Interviewer: The target is a Streptomyces protein containing a peptidoglycan binding-like domain, and the site is a helical stretch with neighboring loops. The binder is a nanobody, numbered sequentially rather than by an antibody scheme.

Target sequence: MPPPPAAKDPRCPTPVPPAPLAPTLRYGDSGAEVEKLQRLLAARGVYSGKFDGKYGTRTENAVSTFQWQNDIEGDDWGVYGPATRRALEG

Starting nanobody: QVQLQESGGGLVQAGGSLRLSCAASGSLVSRLDMGWYRQAPGKQRELVAVIAGEDTWYADSVKGRFTISRDNAKNTVYLQMDSLRPEDTAVYYCNARYRGSPPVDYWGQGTQVTVSS

This is the structural model for those sequences.
């Protein structure tokens, strides 16, 4: 005969999984997140192109310059990765 | 692999001009992003100019007085410094960044700029 199941304490919290990382943006990407990035880079004085939501050469150059200004480590130059996003948006 | 050689520093009177050069070997300057830093004695290093692709950026302290440019034929990046002030006195370093994975950067040895009043 199996023993009766032990009483469970329902107050024991379940761990919450970590939030997914925000997407990395790079040359060739497009959309609202790229337009938001372009506006943020313009506010920092490193982007003077159109806010067209297209991650082209001008956006890539601006990300590279921002990374230089802020000594960003952990992202490729010209790629809007987690470290660069944290510095710009955090 | 990439080597950077700075030149053009020296002593100049306030109001004068200098052009710093950063000659590259081991890569074409057209494939590099280039920046100039300066460091005065007892101060932290300051980024003063960047050329990324064809886009340029300048620190507020030098905007309107300094101009960064590339000369692909000479494989050299320049920093034209006009209307120099004693507070521009520093060692100037060029720094190059190759866009790739992993990210890599390269440094020159530095060139002294001294602006006398």
């Amino acid at each position: 005969m199996p023993p009766p199941p032990a009483a469970k304490d329902p107050r024991c919290p379940t761990p919450v999984p970590p939030a997914p990382l925000a997407p990395t943006l790079r040359y060739g990407d497009s959309g609202a997140e790229v337009e938001k990035l372009q506006r943020l880079l313009a506010a920092r004085g490193v982007y003077s192109g159109k806010f067209d939501g297209k991650y082209g050469t001008r956006t890539e150059n601006a990300v590279s310059t921002f990374q230089w200004q802020n000594d960003i480590e952990g992202d490729d130059w010209g790629v809007y990765g987690p470290a660069t996003r944290r510095a710009l948006e955090g | 692999q990439v080597q950077l050689q700075e030149s053009g520093g020296g002593l100049v009177q306030a109001g004068g001009s200098l052009r710093l050069s950063c000659a590259a070997s081991g890569s074409l300057v057209s494939r590099l992003d280039m920046g100039w830093y300066r460091q005065a004695p007892g101060k932290q290093r300051e980024l003063v100019a960047v050329i990324a692709g064809e886009d340029t950026w300048y620190a507020d302290s030098v905007k309107g007085r300094f101009t960064i440019s590339r000369d692909n034929a000479k494989n050299t990046v320049y920093l034209q410094m006009d209307s120099l002030r004693p507070e521009d006195t520093a060692v100037y370093y060029c720094n190059a960044r190759y866009r790739g994975s992993p990210p890599v950067d390269y440094w020159g040895q530095g060139t002294q700029v001294t602006v006398s009043s």

How are designs judged?

Designer: All structures and outcomes are computed, not measured, with each effect coming from a comparison of predicted interfaces. Each design is built on and compared with the best so far, called the reference.

Interviewer: What do A52Q and G53L do in the binder's CDR2 loop?

Designer: Predicted binding is reduced. Like alanine, Q52 contacts target N61, and it adds a hydrogen bond to T65, while position 53 stays peripheral. However, binder D55 loses its packing against target R58 and N61, so the added bulk may displace the loop.

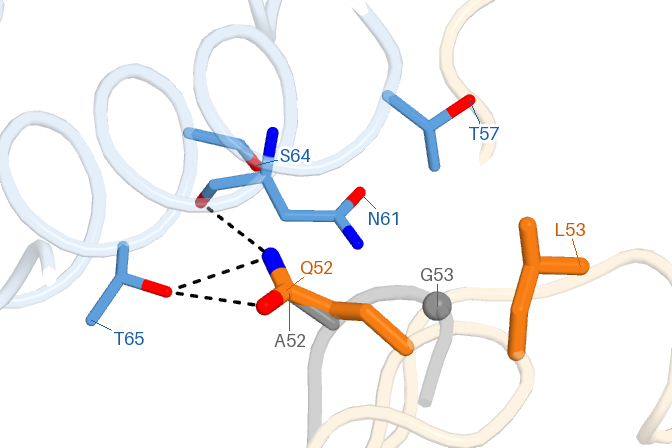
A52Q and G53L near target T57, N61 and T65, with old side chains gray, new ones orange and target residues blue. Throughout, dashed lines are the polar contacts of just the one model drawn; the description keeps to bonds found in a majority of the models.

Interviewer: And V104I, in CDR3?

Designer: Predicted binding is essentially unchanged, so the start remains the reference. Either residue only grazes target W77.

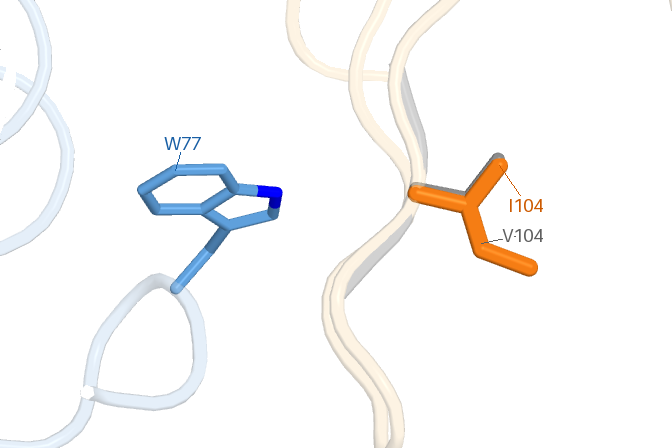
V104I beside target W77.

Interviewer: What about W57F in CDR2 with R97K in CDR3?

Designer: That is a large predicted loss. Binder W57 rests against target T65 and Q69, and binder R97 against W68 and W77. The smaller replacements may cover these poorly, but the design yields no reliable pose to inspect.

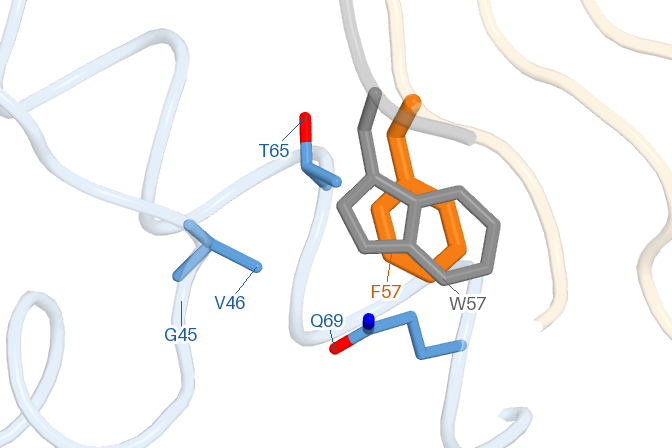
W57F near target T65 and Q69.

Interviewer: How does R99F fare in CDR3?

Designer: The calculation strongly disfavors it and leaves the pose uncertain. Arginine forms a salt bridge with target E60 and a hydrogen bond to N61, neither of which a phenyl ring can replace.

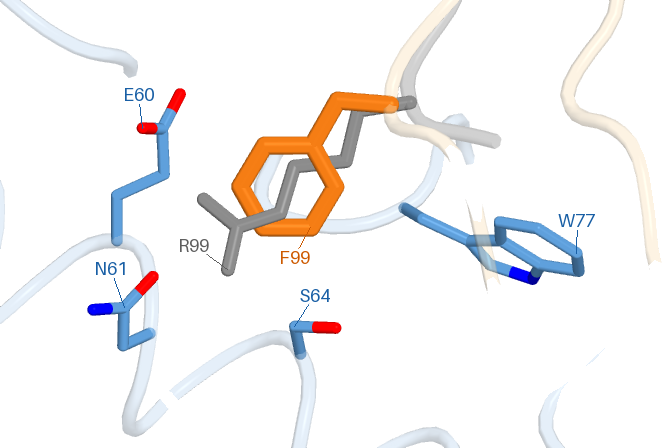
R99F near target E60, N61 and W77.

Interviewer: And R97S alone?

Designer: Predicted binding is greatly reduced, with no dependable placement. Serine is probably too short to lie against target W68 and W77 as arginine's long chain and flat tip can.

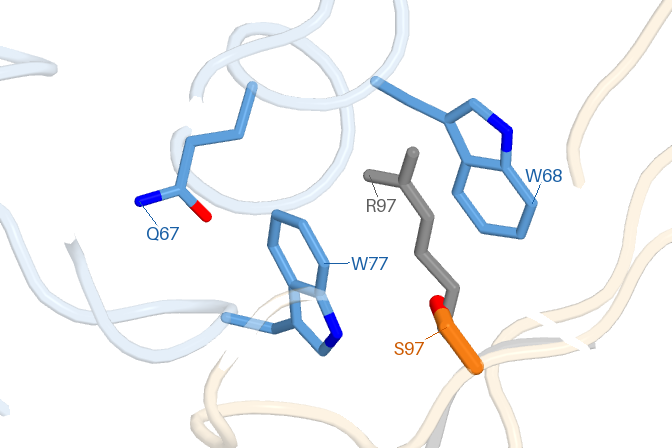
R97S overlaid on the earlier pose, near target W68 and W77.

Interviewer: What about P103G with V104I, in CDR3?

Designer: Predicted binding is improved, making this the reference. Glycine gives up proline's packing against target D76 and W77, and binder Y37 loses its hydrogen bond to target W68. In exchange, the backbones of binder G100, S101 and I104 hydrogen-bond to W77. Since V104I alone is neutral, removing the rigid proline plausibly lets the loop settle, though isoleucine may cooperate.

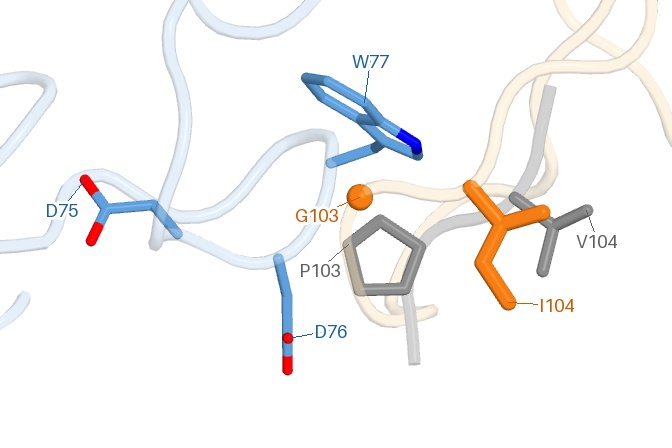
P103G and V104I near target D75, D76 and W77.

Interviewer: What does A52S do in CDR2?

Designer: It gives a predicted loss. Serine keeps alanine's contacts with target N61, but binder G100 and S101 lose their bonds to target W77, and binder D55 its packing against R58. These losses apparently outweigh gains elsewhere, including the restored Y37 bond.

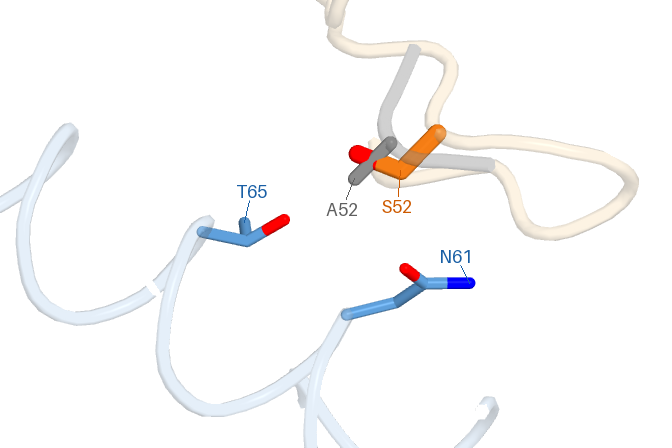
A52S near target N61 and T65.

Interviewer: And A96D with R97P, at the base of CDR3?

Designer: The pair is strongly disfavored, and the calculation finds no convincing pose. A96 has no consistent target contact, but proline removes the arginine that meets both target tryptophans. Either substitution might also distort the loop's base.

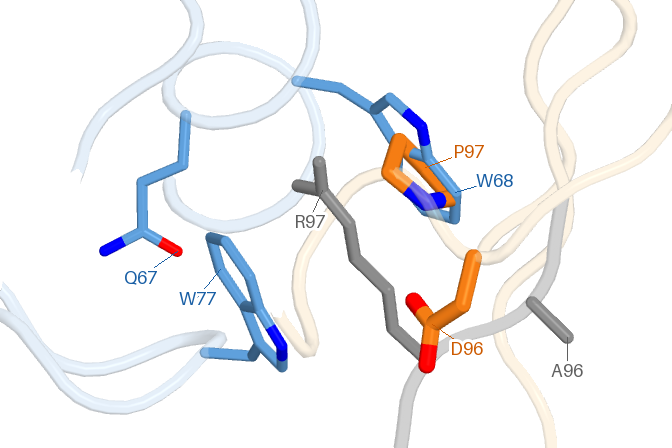
A96D and R97P overlaid on the earlier pose, near target W68 and W77.

Interviewer: How about G35A, in CDR1?

Designer: It brings a predicted gain and joins the reference. Glycine scarcely reaches target W68, whereas alanine sits against it, probably filling a small gap with its methyl group. Binder R99 gives up its packing against target N61.

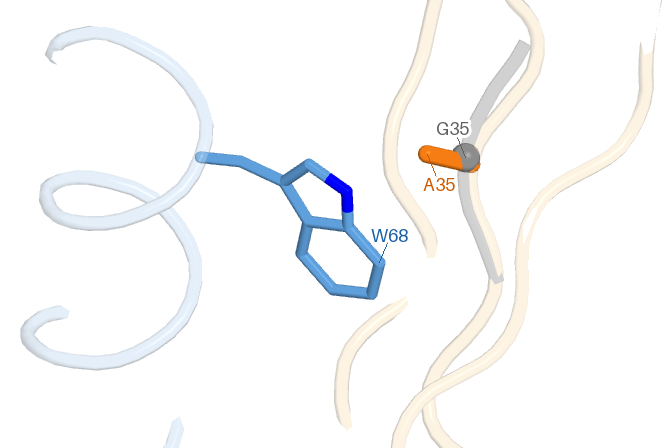
G35A beside target W68.

Interviewer: What happens with D55N, in CDR2?

Designer: Predicted binding is reduced. Aspartate forms a salt bridge with target R58 and a hydrogen bond to N61. Neutral asparagine bonds instead to target T65 and the V46 backbone, which seems a poor trade for the charge pair.

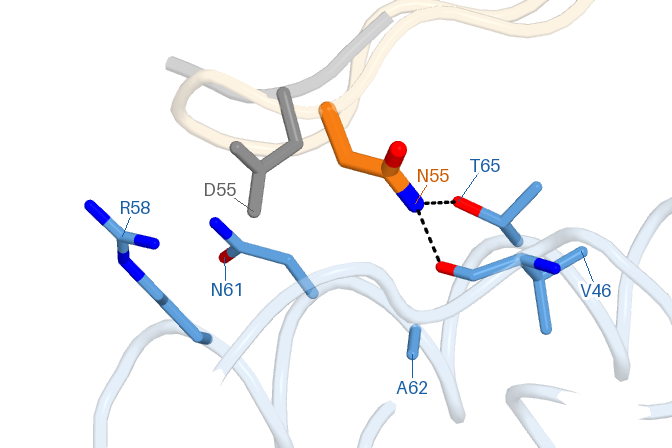
D55N near target V46, R58, N61 and T65.

Interviewer: And G100R with D105N, in CDR3?

Designer: The calculation favors them, and both enter the reference. R100 keeps the backbone bond to target W77, adds packing against Y27 and E60, and forms a salt bridge with E60. Position 105 only brushes W77 either way. Arginine looks the likelier contributor, but neither substitution is tested alone.

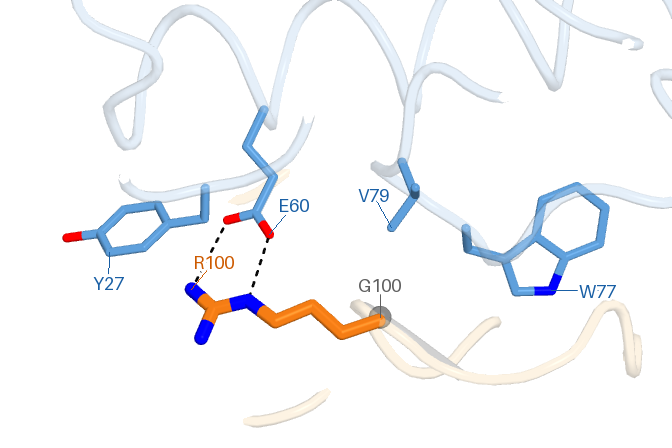
G100R near target Y27, E60 and W77.

Interviewer: What about V50T with W57Q, in CDR2?

Designer: The predicted loss is large. T50 keeps valine's contact with target W68 but loses T65. Q57 retains T65 and bonds to the target's G45 backbone, but loses Q69. Binder D55 and N95 also shed packing. This face of the helix seems to prefer hydrophobic cover.

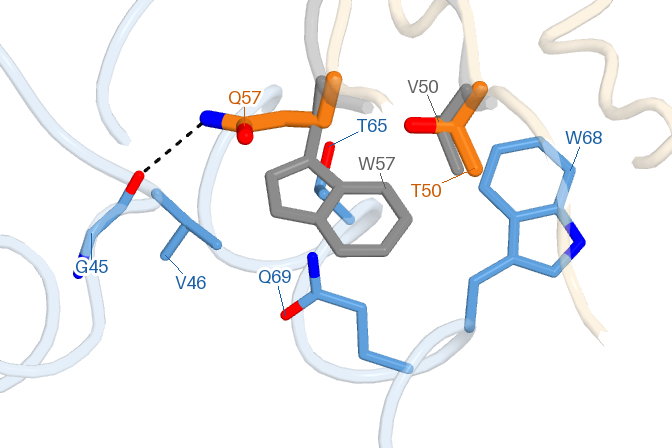
V50T and W57Q near target G45, T65, W68 and Q69.

Interviewer: How do D33W in CDR1 and D55E in CDR2 fare?

Designer: Predicted binding is sharply reduced. W33 spreads across target E60, S64, W68, W77 and G78 but loses aspartate's hydrogen bond to S64. E55 keeps the salt bridge with target R58 but loses the bond to N61. Broader contact apparently cannot replace well-placed polar groups.

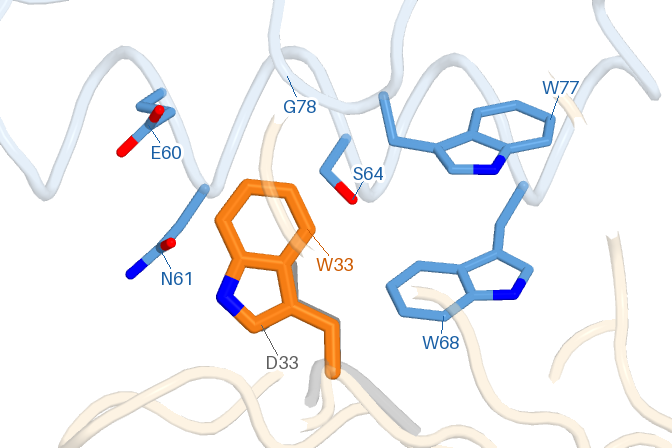
D33W near target E60, S64, W68 and W77.

Interviewer: And D33I with N95F, in CDR1 and CDR3?

Designer: They bring a large predicted loss and an unresolved pose. In the reference, both positions touch target W68, with D33 hydrogen-bonding to S64 and N95 to W68. Neither hydrophobic side chain can supply those bonds.

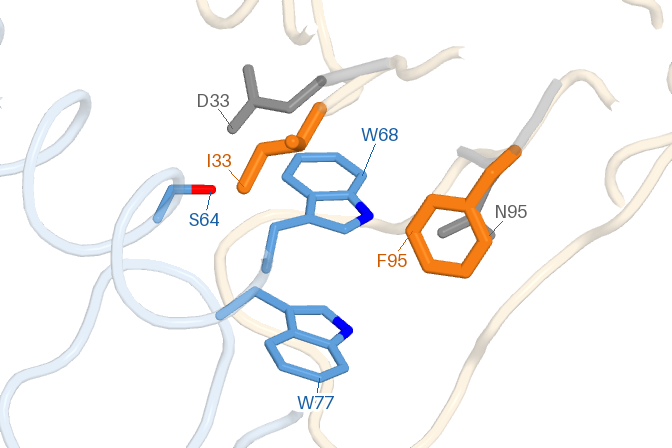
D33I and N95F overlaid on the earlier pose, near target S64 and W68.

Interviewer: What about N95Y with S101T, in CDR3?

Designer: The calculation heavily disfavors them and cannot place the binder reliably. Tyrosine may be too large for asparagine's spot beside target W68. S101 meets target W77 through its backbone, which threonine could also do, but their effects are not separated.

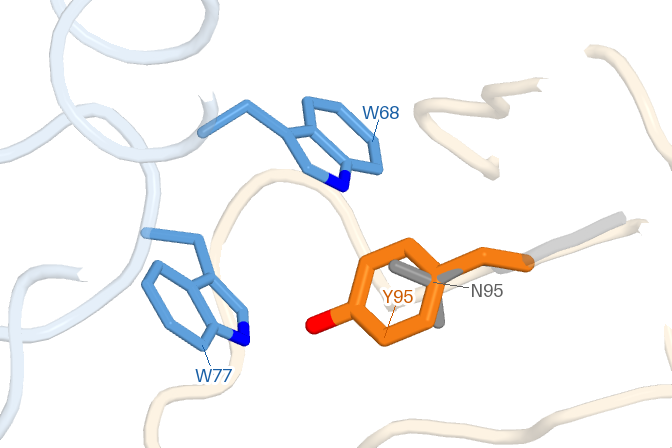
N95Y overlaid on the earlier pose, near target W68 and W77.

Interviewer: And D33K in CDR1 with G103T in CDR3?

Designer: Predicted binding is much reduced, with no trustworthy pose. Lysine may forfeit the bond to target S64 and repel the binder's CDR3 arginines. G103 hardly contacts the target, but threonine could restrict the loop's shape.

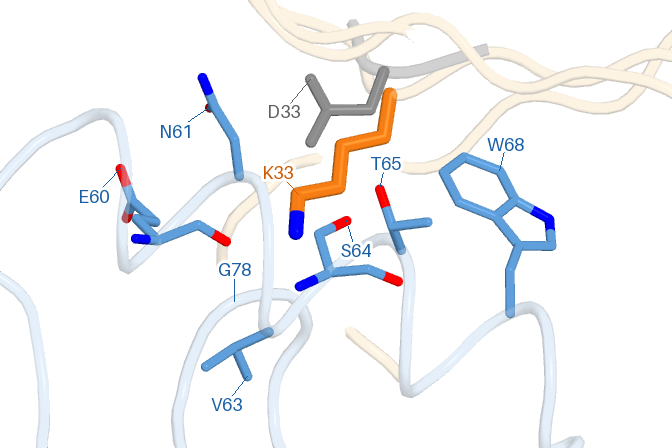
D33K overlaid on the earlier pose, near target E60, S64 and W68.

Interviewer: What do G53Y in CDR2 and I104R in CDR3 do?

Designer: They give a large predicted loss. Tyrosine gains packing against target T57, and R104 keeps the backbone bond to W77. Yet binder D33 loses its bond to target S64 and binder N95 its packing against W68, suggesting that changes at the rim disturb the center.

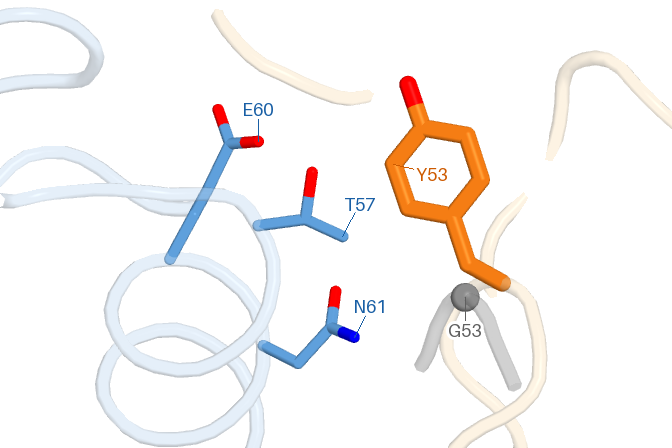
G53Y near target T57, E60 and N61.

Interviewer: How about N105V, in CDR3?

Designer: It is disfavored by the calculation. Both residues merely skim target W77, but neighboring binder I104 loses its backbone bond there, so the effect may be indirect.

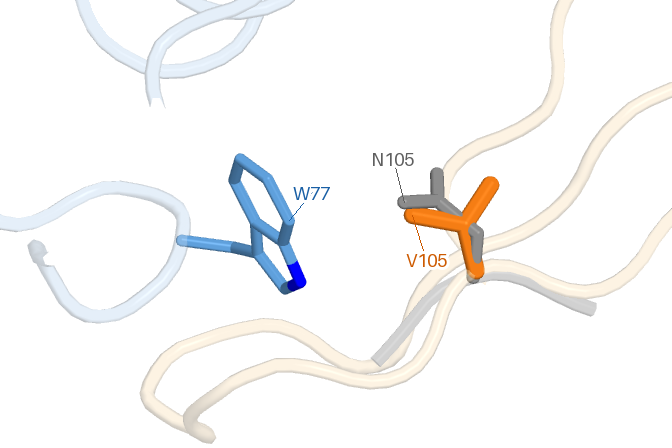
N105V beside target W77.

Interviewer: And D55K, in CDR2?

Designer: Predicted binding is greatly reduced, and no credible pose emerges. Lysine probably turns attraction to target R58 into repulsion, consistent with the milder loss for neutral asparagine.

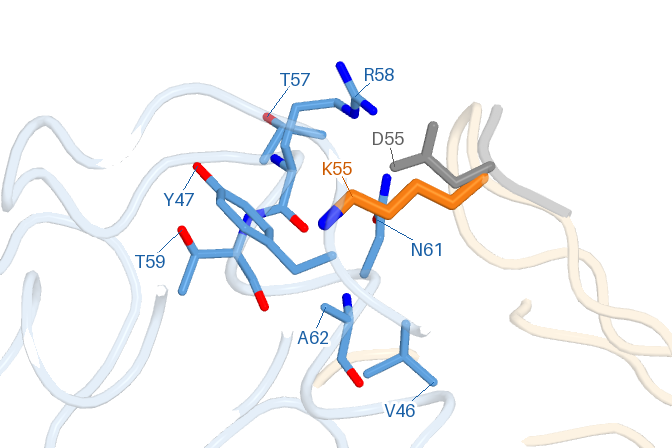
D55K overlaid on the earlier pose, near target R58 and N61.

Interviewer: Which design is best overall?

Designer: The one carrying G35A, G100R, P103G, V104I and D105N. Its predicted binding is greatly improved over the start, and its interface is modelled with confidence.

Final sequence: QVQLQESGGGLVQAGGSLRLSCAASGSLVSRLDMAWYRQAPGKQRELVAVIAGEDTWYADSVKGRFTISRDNAKNTVYLQMDSLRPEDTAVYYCNARYRRSPGINYWGQGTQVTVSS

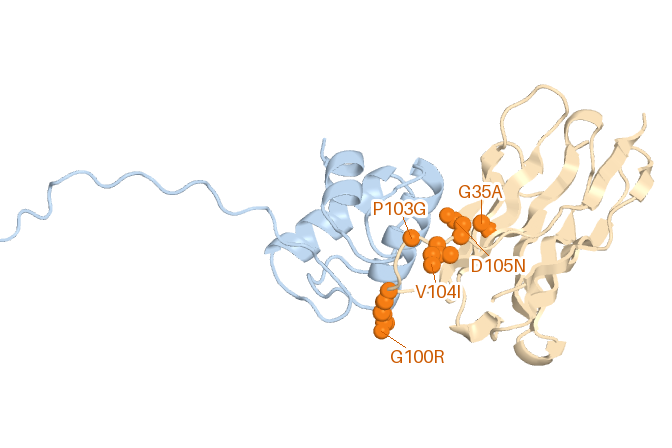
The final complex, with the target pale blue, the binder pale orange and side chains that differ from the start as orange spheres.

Interviewer: What does this target want from a binder?

Designer: The predictions favor a snug enclosure for target W68, made of binder A35, Y37, L47 and V50, a compact hydrogen-bonding N95 and a long R97. Along the helix, they favor binder D33 bonding to S64, a small A52 against N61 and a broad aromatic W57 over T65 and Q69.

They also favor matched charges, with binder D55 facing target R58, and binder R99 and R100 facing E60. Target W77 is best served by backbone hydrogen bonds from binder positions 100, 101 and 104, apparently helped by glycine at 103.

They disfavor removing the charges at binder 55, 97 or 99, enlarging 52, or placing valine at 105. Paired substitutions also caution, less conclusively, against bulk at 33, 53 and 95 and polar replacements at 50 and 57.